A tyrosine ends the chain of our target, a bacterial DUF3768 domain-containing protein, and offers a binder both an aromatic ring and a terminal carboxylate.

Target sequence: MLTTHNPAKIAALNDAARKSFSGCRVYMTPGVQALYQTQAIAARVQAYDDFNQRNDPYGEHDFGSFEFCGETIFWKIEYYDLDFQMHSLDPSDPDITARVLTIMLGHEY

Starting nanobody: QVQLQESGGGLVQPGGSLRLSCAASGFRLSGFDMSWVRQAPGEGREWVSSIRSYSGGVYYADSVKGRFTIARDNVKNTLYLLMDSLKSDDTAVYYCAKGPGAGRDLDFYSYWGQGTQVTVSS

Backbone model:
């Protein structure tokens, strides 16, 4: 795997995609949709900045968690090839990587 | 329904080796971060190792680095922990767990197996 030198580059790409919802597909699970607060939850995901060694040990900024109205919300970015057949060979290369951002309840993961 | 079933534990002398297995059903292992977590008698649960979804990147607690190897067989849908150079401090129930991320925040692990006992004694 070619990626251990690139966690900062991967994090930058993930932050840009998460903050804008541009450059990724955004999916909300049925559990999140059933809260009827999707815009507020999406805004919390876009504004998320609570990365530390405990919750982001790989430095990729690909996962986060927060509490919303008594529910635990997870968000996660996953890396696919452009045809969605396999995972990306290099998540630091946006020319070959399609990002999917999934927003879910913690127990749905 | 997600299920995780560990096996391969047992009694071993210091310096010995074991291979733990975790058979998964209800989901494809390759799509999710997976971890091994252990609990020694009278102690809290301690993260041991993780393998990242799809990329296969592997991570270890400092206490097991160089001695333990996490691996995934996508055909058998089975997670492994290969343990070498075992010490008495490695005595614990070992669990495989499904949850994003790794490290000290066990709240991220949504599904757990029942565990397999590893006992290292002279």
């Amino acid at each position: 795997m070619l990626t251990t030198h690139n966690p900062a580059k991967i994090a930058a790409l993930n932050d840009a995609a998460r903050k804008s919802f541009s450059g990724c597909r955004v999916y909300m699970t049925p559990g999140v949709q059933a809260l009827y607060q999707t815009q507020a939850i999406a805004a919390r995901v876009q504004a998320y900045d609570d990365f530390n060694q405990r919750n982001d040990p790989y430095g990729e900024h690909d996962f986060g968690s927060f509490e919303f109205c008594g529910e635990t919300i997870f968000w996660k970015i996953e890396y696919y090839d452009l045809d969605f057949q396999m995972h990306s060979l290099d998540p630091s290369d946006p020319d070959i990587t399609a990002r999917v951002l999934t927003i879910m309840l913690g127990h749905e993961y | 329904q997600v299920q995780l079933q560990e096996s391969g534990g047992g009694l071993v002398q210091p310096g010995g080796s074991l291979r733990l297995s975790c058979a998964a059903s209800g989901f494809r292992l390759s799509g999710f971060d997976m971890s091994w977590v252990r609990q020694a008698p009278g102690e809290g649960r301690e993260w041991v190792s993780s393998i990242r979804s799809y990329s296969g990147g592997v991570y270890y607690a400092d206490s097991v680095k160089g001695r333990f190897t996490i691996a995934r067989d996508n055909v058998k849908n089975t997670l492994y922990l290969l343990m070498d150079s075992l010490k008495s401090d490695d005595t614990a129930v070992y669990y495989c767990a499904k949850g994003p991320g790794a490290g000290r925040d066990l709240d991220f692990y949504s599904y757990w197996g029942q565990g397999t006992q590893v006992t290292v004694s002279s």

All structures and verdicts on binding here are predictions, and none has been checked by experiment. Numbering runs sequentially along each chain, not by an antibody scheme.

At the start, the binder's F32, D33 and K98 gather around that tyrosine, target Y109. In CDR3, P100 and F108 cover the target's strand residues F63 and F74. In CDR2, R52 and Y59 lie against target Y58, and R52 forms a salt bridge with target D62. Each mutant is built on and compared with the incumbent, the best design so far.

## Mutant 1

R52->F/Y54->N is strongly disfavored by the calculation. No reliable complex emerges, so we reason from the old contacts. Phenylalanine cannot replace arginine's salt bridge to target D62, and asparagine offers target H87 less surface than tyrosine. Either loss could matter.

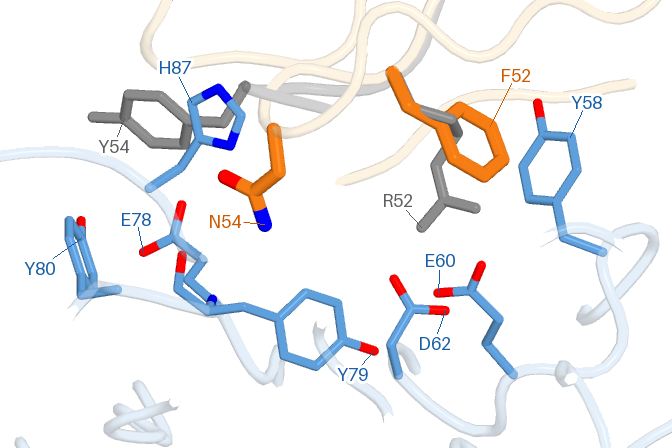
R52->F/Y54->N is laid onto the earlier pose near target Y58, D62 and H87, with old side chains gray, new ones orange and target residues blue. The close-ups each come from a single predicted structure, whose polar contacts are dashed; a bond that most other predictions lack is treated as absent in the text.

## Mutant 2

The calculation disfavors P100->A/R104->G, and the binder's placement becomes uncertain. Proline sits against target F63, F74, K76 and Y109, whereas the arginine only grazes target R54. Lost ring packing is a plausible cause, though glycine may also loosen CDR3.

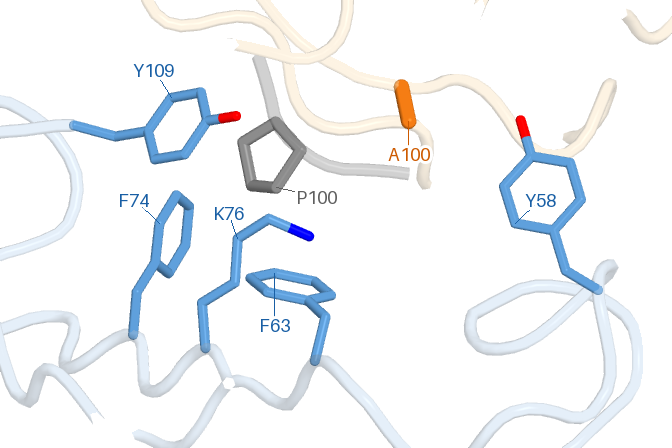
P100->A is overlaid on the earlier pose among target F63, F74, K76 and Y109.

## Mutant 3

A102->G/F108->L is neither favored nor disfavored, so the incumbent stays. Glycine only brushes target Y58, where alanine was packed. Leucine gives up target N55 and S65 but keeps F63 and F74, suggesting that an aliphatic side chain can serve this aromatic patch.

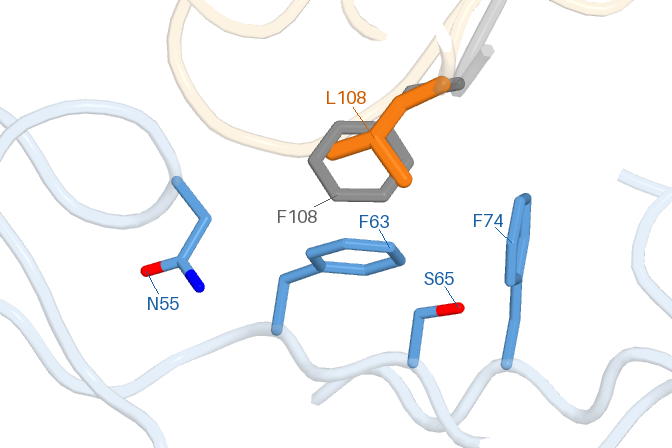
F108->L is shown with target N55, F63, S65 and F74.

## Mutant 4

R52->Y/F108->T comes out disfavored, with no dependable binding geometry. Tyrosine lacks the charge that pairs with target D62, while small, polar threonine probably covers target F63 and F74 poorly.

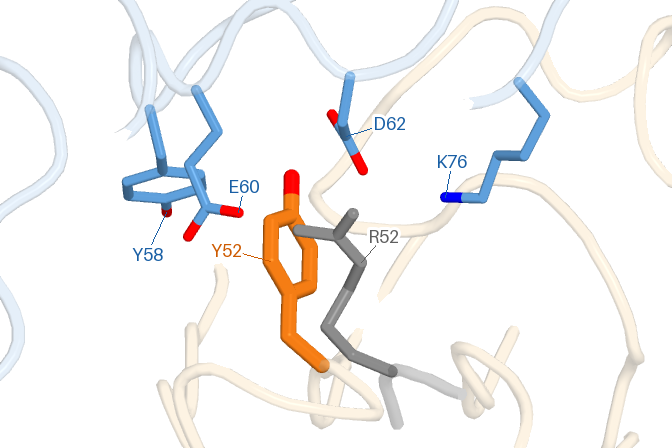
R52->Y appears beside target Y58, E60, D62 and K76.

## Mutant 5

With G99->A/R104->P the prediction is essentially unchanged, and neither substitution is kept. Alanine skims target Y109 just as glycine does. Proline gains packing against target P57, but binder A102 loses its packing against target Y58, perhaps an even trade.

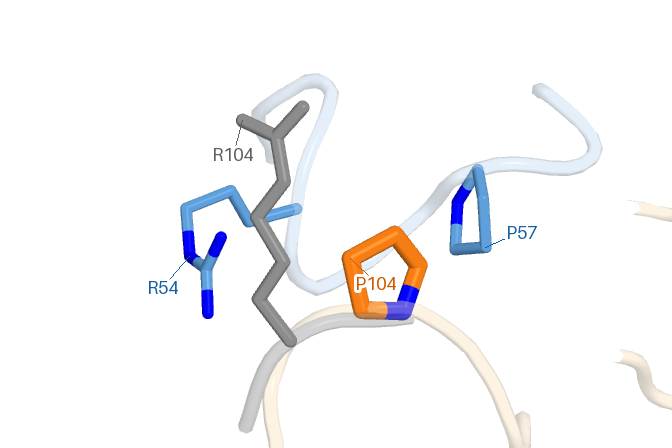
R104->P is shown near target R54 and P57.

## Mutant 6

Y54->T/K98->Q/A102->L is disfavored and cannot be placed with confidence. It removes the ring beside target H87, neutralizes the lysine that bonds to the backbone of target Y109, and adds bulk near target Y58. These effects cannot be separated.

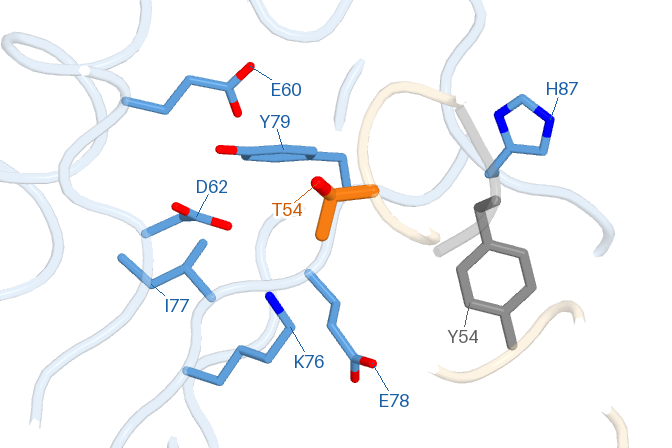
Y54->T is laid onto the earlier pose near target E78, Y79 and H87.

## Mutant 7

The calculation disfavors F32->I/Y59->W and leaves the new contacts uncertain. The original rings rest against target Y109 and Y58, respectively. Branched isoleucine and larger tryptophan remain hydrophobic, so the difficulty may be shape.

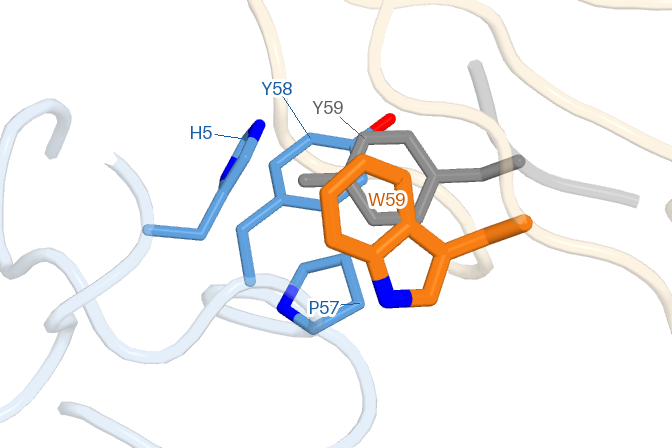
Y59->W appears with target H5, P57 and Y58.

## Mutant 8

Y59->M/G99->V/F108->W is disfavored, and no trustworthy structure results. Methionine removes an aromatic partner of target Y58. Valine and tryptophan enlarge CDR3 near target Y109 and F63, where they might crowd the interface.

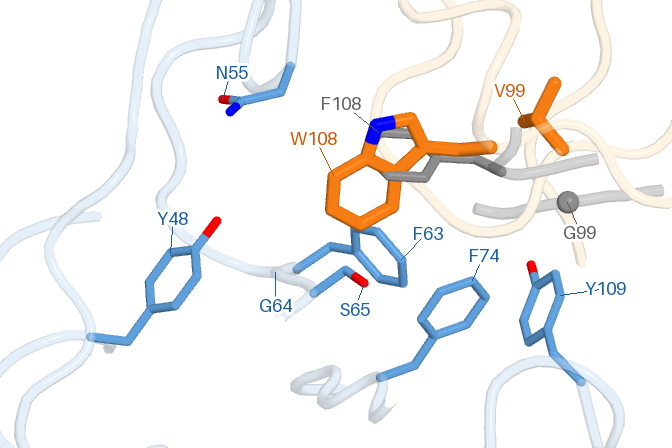
G99->V/F108->W is shown among target F63, S65, F74 and Y109.

## Mutant 9

Y54->F/K98->D is heavily disfavored, without a settled binding mode. Phenylalanine drops only a hydroxyl from the ring beside target H87, but aspartate reverses the charge next to target Y109. Repulsion from the terminal carboxylate is a reasonable inference, though not an isolated one.

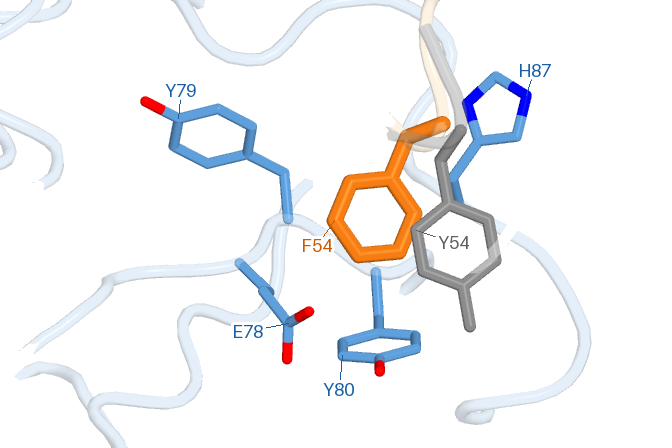
Y54->F is overlaid on the earlier pose beside target Y79, Y80 and H87.

## Mutant 10

G99->P/A102->G is strongly favored by the calculation and becomes the incumbent. The new residues touch little themselves: proline grazes target Y109, and glycine trades alanine's packing against target Y58 for light contact with N55, P57, Y58 and F63.

Elsewhere, binder K98 and S110 gain backbone hydrogen bonds to target Y109, and binder D105 gains a salt bridge with target R54. Binder R52 is no longer close to the like charge of target K76. In exchange, binder F32 loses its packing against Y109, and binder D33 its salt bridge with K76. Proline restricts a backbone and glycine frees it, so together they may let CDR3 seat differently.

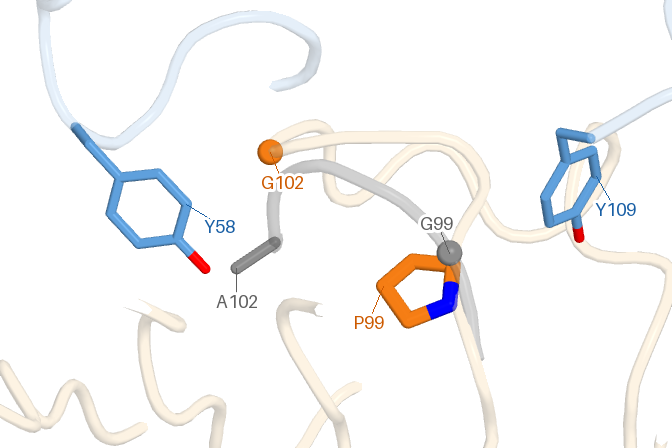
G99->P/A102->G is shown near target Y58 and Y109, with the old binder laid onto the new pose.

## Mutant 11

The calculation favors V58->T/S110->K, and both are carried forward. Lysine keeps serine's packing and backbone hydrogen bond with target Y109, and adds a hydrogen bond to the backbone of target H107. A long, positive side chain plausibly suits this acidic chain end. Binder position 58 makes no steady contact before or after, but could contribute indirectly.

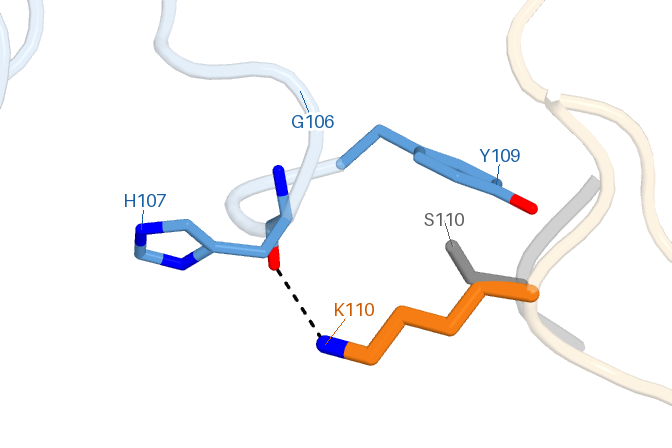
S110->K appears beside target G106, H107 and Y109.

## Mutant 12

S30->I/R104->I/F108->L is favored and takes over as incumbent. Binder I104 keeps the backbone-to-backbone hydrogen bond with target R54 and the contact with target P57, and now also lies against R54. Removing a positive charge beside that arginine may help.

There are losses too. Binder L108 keeps target F74 but not S65, binder position 30 loses its faint touch on target H87, and binder Y54 loses its hydrogen bonds to target H5 and E60. The contacts explain the gain only partly.

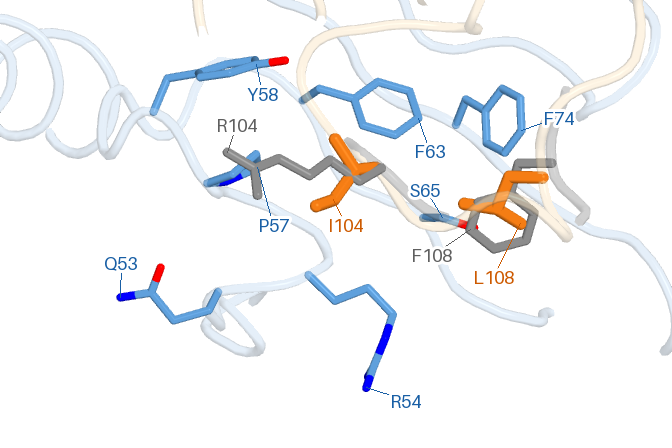
R104->I/F108->L is shown with target R54, P57, S65 and F74.

## Mutant 13

S50->D/P100->Q is strongly disfavored and yields no credible complex. Aspartate puts a charge where serine hydrogen-bonds to target Y58. Glutamine brings a polar amide among target F63, F74 and Y109. Burying either group could be costly.

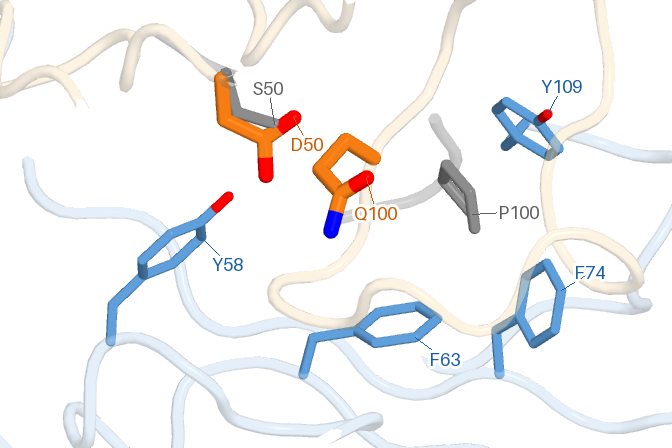
S50->D/P100->Q is laid onto the earlier pose near target Y58, F63, F74 and Y109.

## Mutant 14

The calculation disfavors S53->G/G57->A/L106->I. None of the original residues contacts the target steadily, and of the new ones only isoleucine brushes target R54. Binder Y54 even gains contacts with target E60, Y79 and P91, so the contacts do not explain this result.

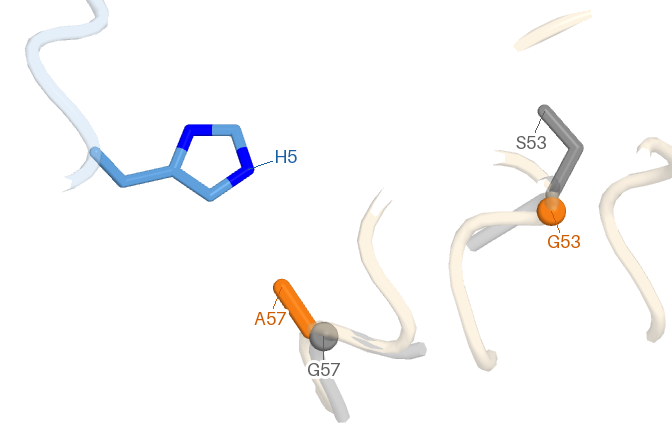
S53->G/G57->A is shown with target H5.

## Mutant 15

Y54->M/K98->Y is disfavored. Methionine keeps target H87 and adds E78 and Y79, while tyrosine retains the backbone hydrogen bond to target Y109 and adds packing there. Binder D105, however, loses its packing against target R54. That loss, or the missing charge or ring, may outweigh the added contact.

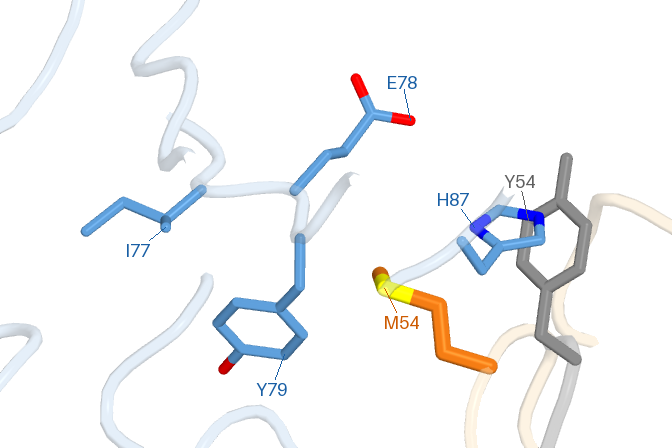
Y54->M appears among target I77, E78, Y79 and H87.

## Mutant 16

Y59->L/P100->F/G101->V is disfavored by a wide margin. Leucine still meets target Y58, phenylalanine reaches target K76 and M104 but leaves F63, and valine settles against F63 and K76. Meanwhile, binder S50 and K98 lose their hydrogen bonds to target Y58 and Y109, and binder I104 leaves target P57. Extra bulk in CDR3 may displace the surrounding interface.

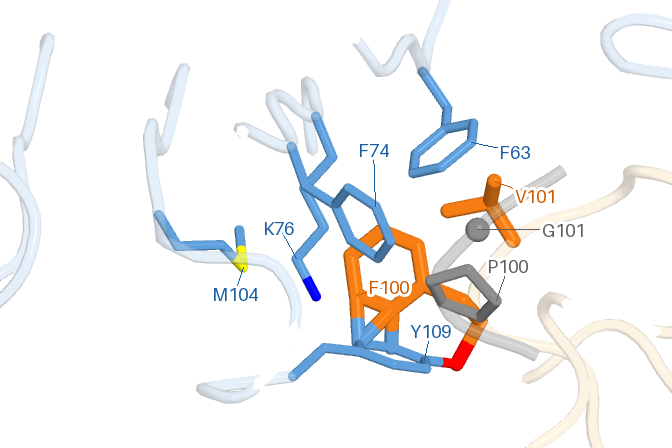
P100->F/G101->V is shown with target F63, F74, K76, M104 and Y109.

## Mutant 17

P99->G/G102->P/I104->R comes out about level with the incumbent and is not kept. Glycine still grazes target Y109, and the new proline presses against target Y58 and F63. Arginine keeps the backbone bond with target R54 and hydrogen-bonds to Y58, while binder S50 stops doing so. Proline at 99 is thus dispensable in this combination, perhaps because the loop is stiffened elsewhere.

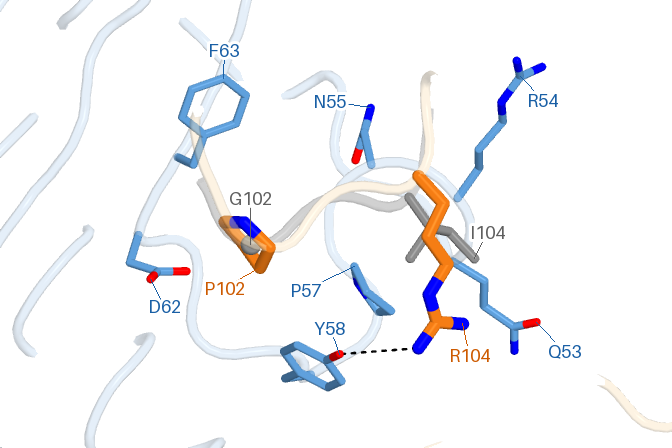
G102->P/I104->R appears near target R54, P57, Y58 and F63.

## Mutant 18

The calculation strongly disfavors R52->I/G103->L and finds no convincing placement. Isoleucine cannot form the incumbent's salt bridges with target E60 and D62. Leucine may also be too large where glycine skims target R54, N55, P57 and F63.

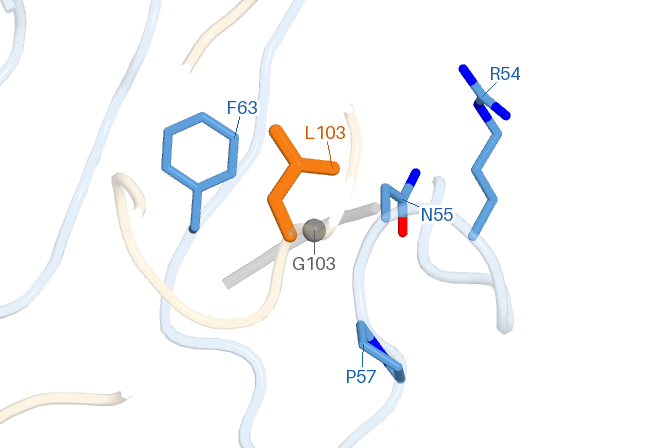
G103->L is shown beside target R54, N55, P57 and F63.

## Mutant 19

K98->M/P100->Y/D105->Q is sharply disfavored, and its position on the target is unresolved. Charges disappear beside target Y109 and R54, and a large tyrosine replaces the compact proline against target F63 and F74. Crowding and lost electrostatic attraction are both possible causes.

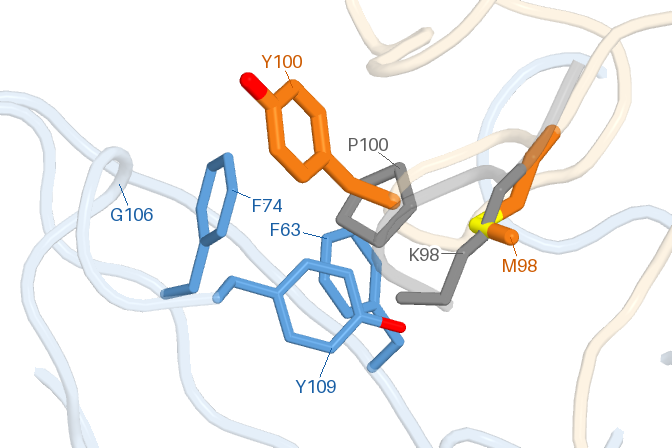
K98->M/P100->Y appears with target F63, F74, G106 and Y109.

## What the target wants

The best design is mutant 12, which the calculation strongly favors over the start and models with a confident interface. It carries S30->I/V58->T/G99->P/A102->G/R104->I/F108->L/S110->K.

Final sequence: QVQLQESGGGLVQPGGSLRLSCAASGFRLIGFDMSWVRQAPGEGREWVSSIRSYSGGTYYADSVKGRFTIARDNVKNTLYLLMDSLKSDDTAVYYCAKPPGGGIDLDLYKYWGQGTQVTVSS

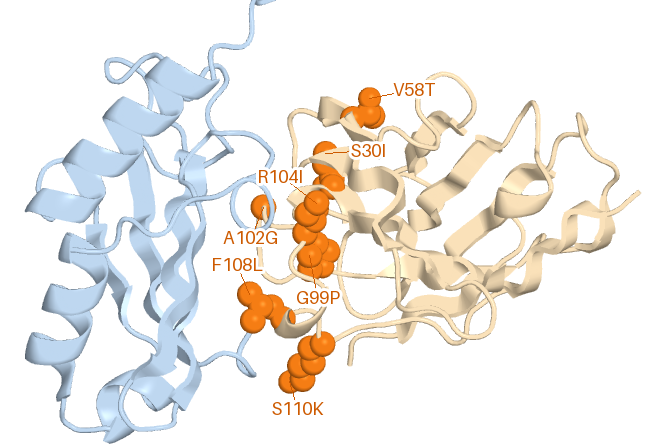
The final complex shows the target in pale blue and the binder in pale orange, with side chains that differ from the start as orange spheres.

The predictions favor a binder that surrounds the target's terminal Y109 with hydrogen bonds and packing, supplied by binder K98, K110 and Y111, with K110 also reaching target H107. On target F63 and F74 they favor compact hydrophobic contact: proline at binder position 100, supported by leucine or phenylalanine at 108. The pairing of binder P99 and G102 appears to suit this loop, though it is not the only workable arrangement.

At the target's loop, the favored design pairs binder R52 with the acidic E60 and D62, and meets target Y58 with the hydroxyl of binder S50 and the ring of binder Y59. Binder I104 bonds through its backbone to target R54, while binder Y54 rests against target H87.

The predictions argue against removing the positive charges at binder positions 52 and 98, replacing P100, Y54 or Y59, or enlarging G101 or G103. Every mutant that does so is disfavored, although each carries several substitutions, so the blame on any single position remains an inference.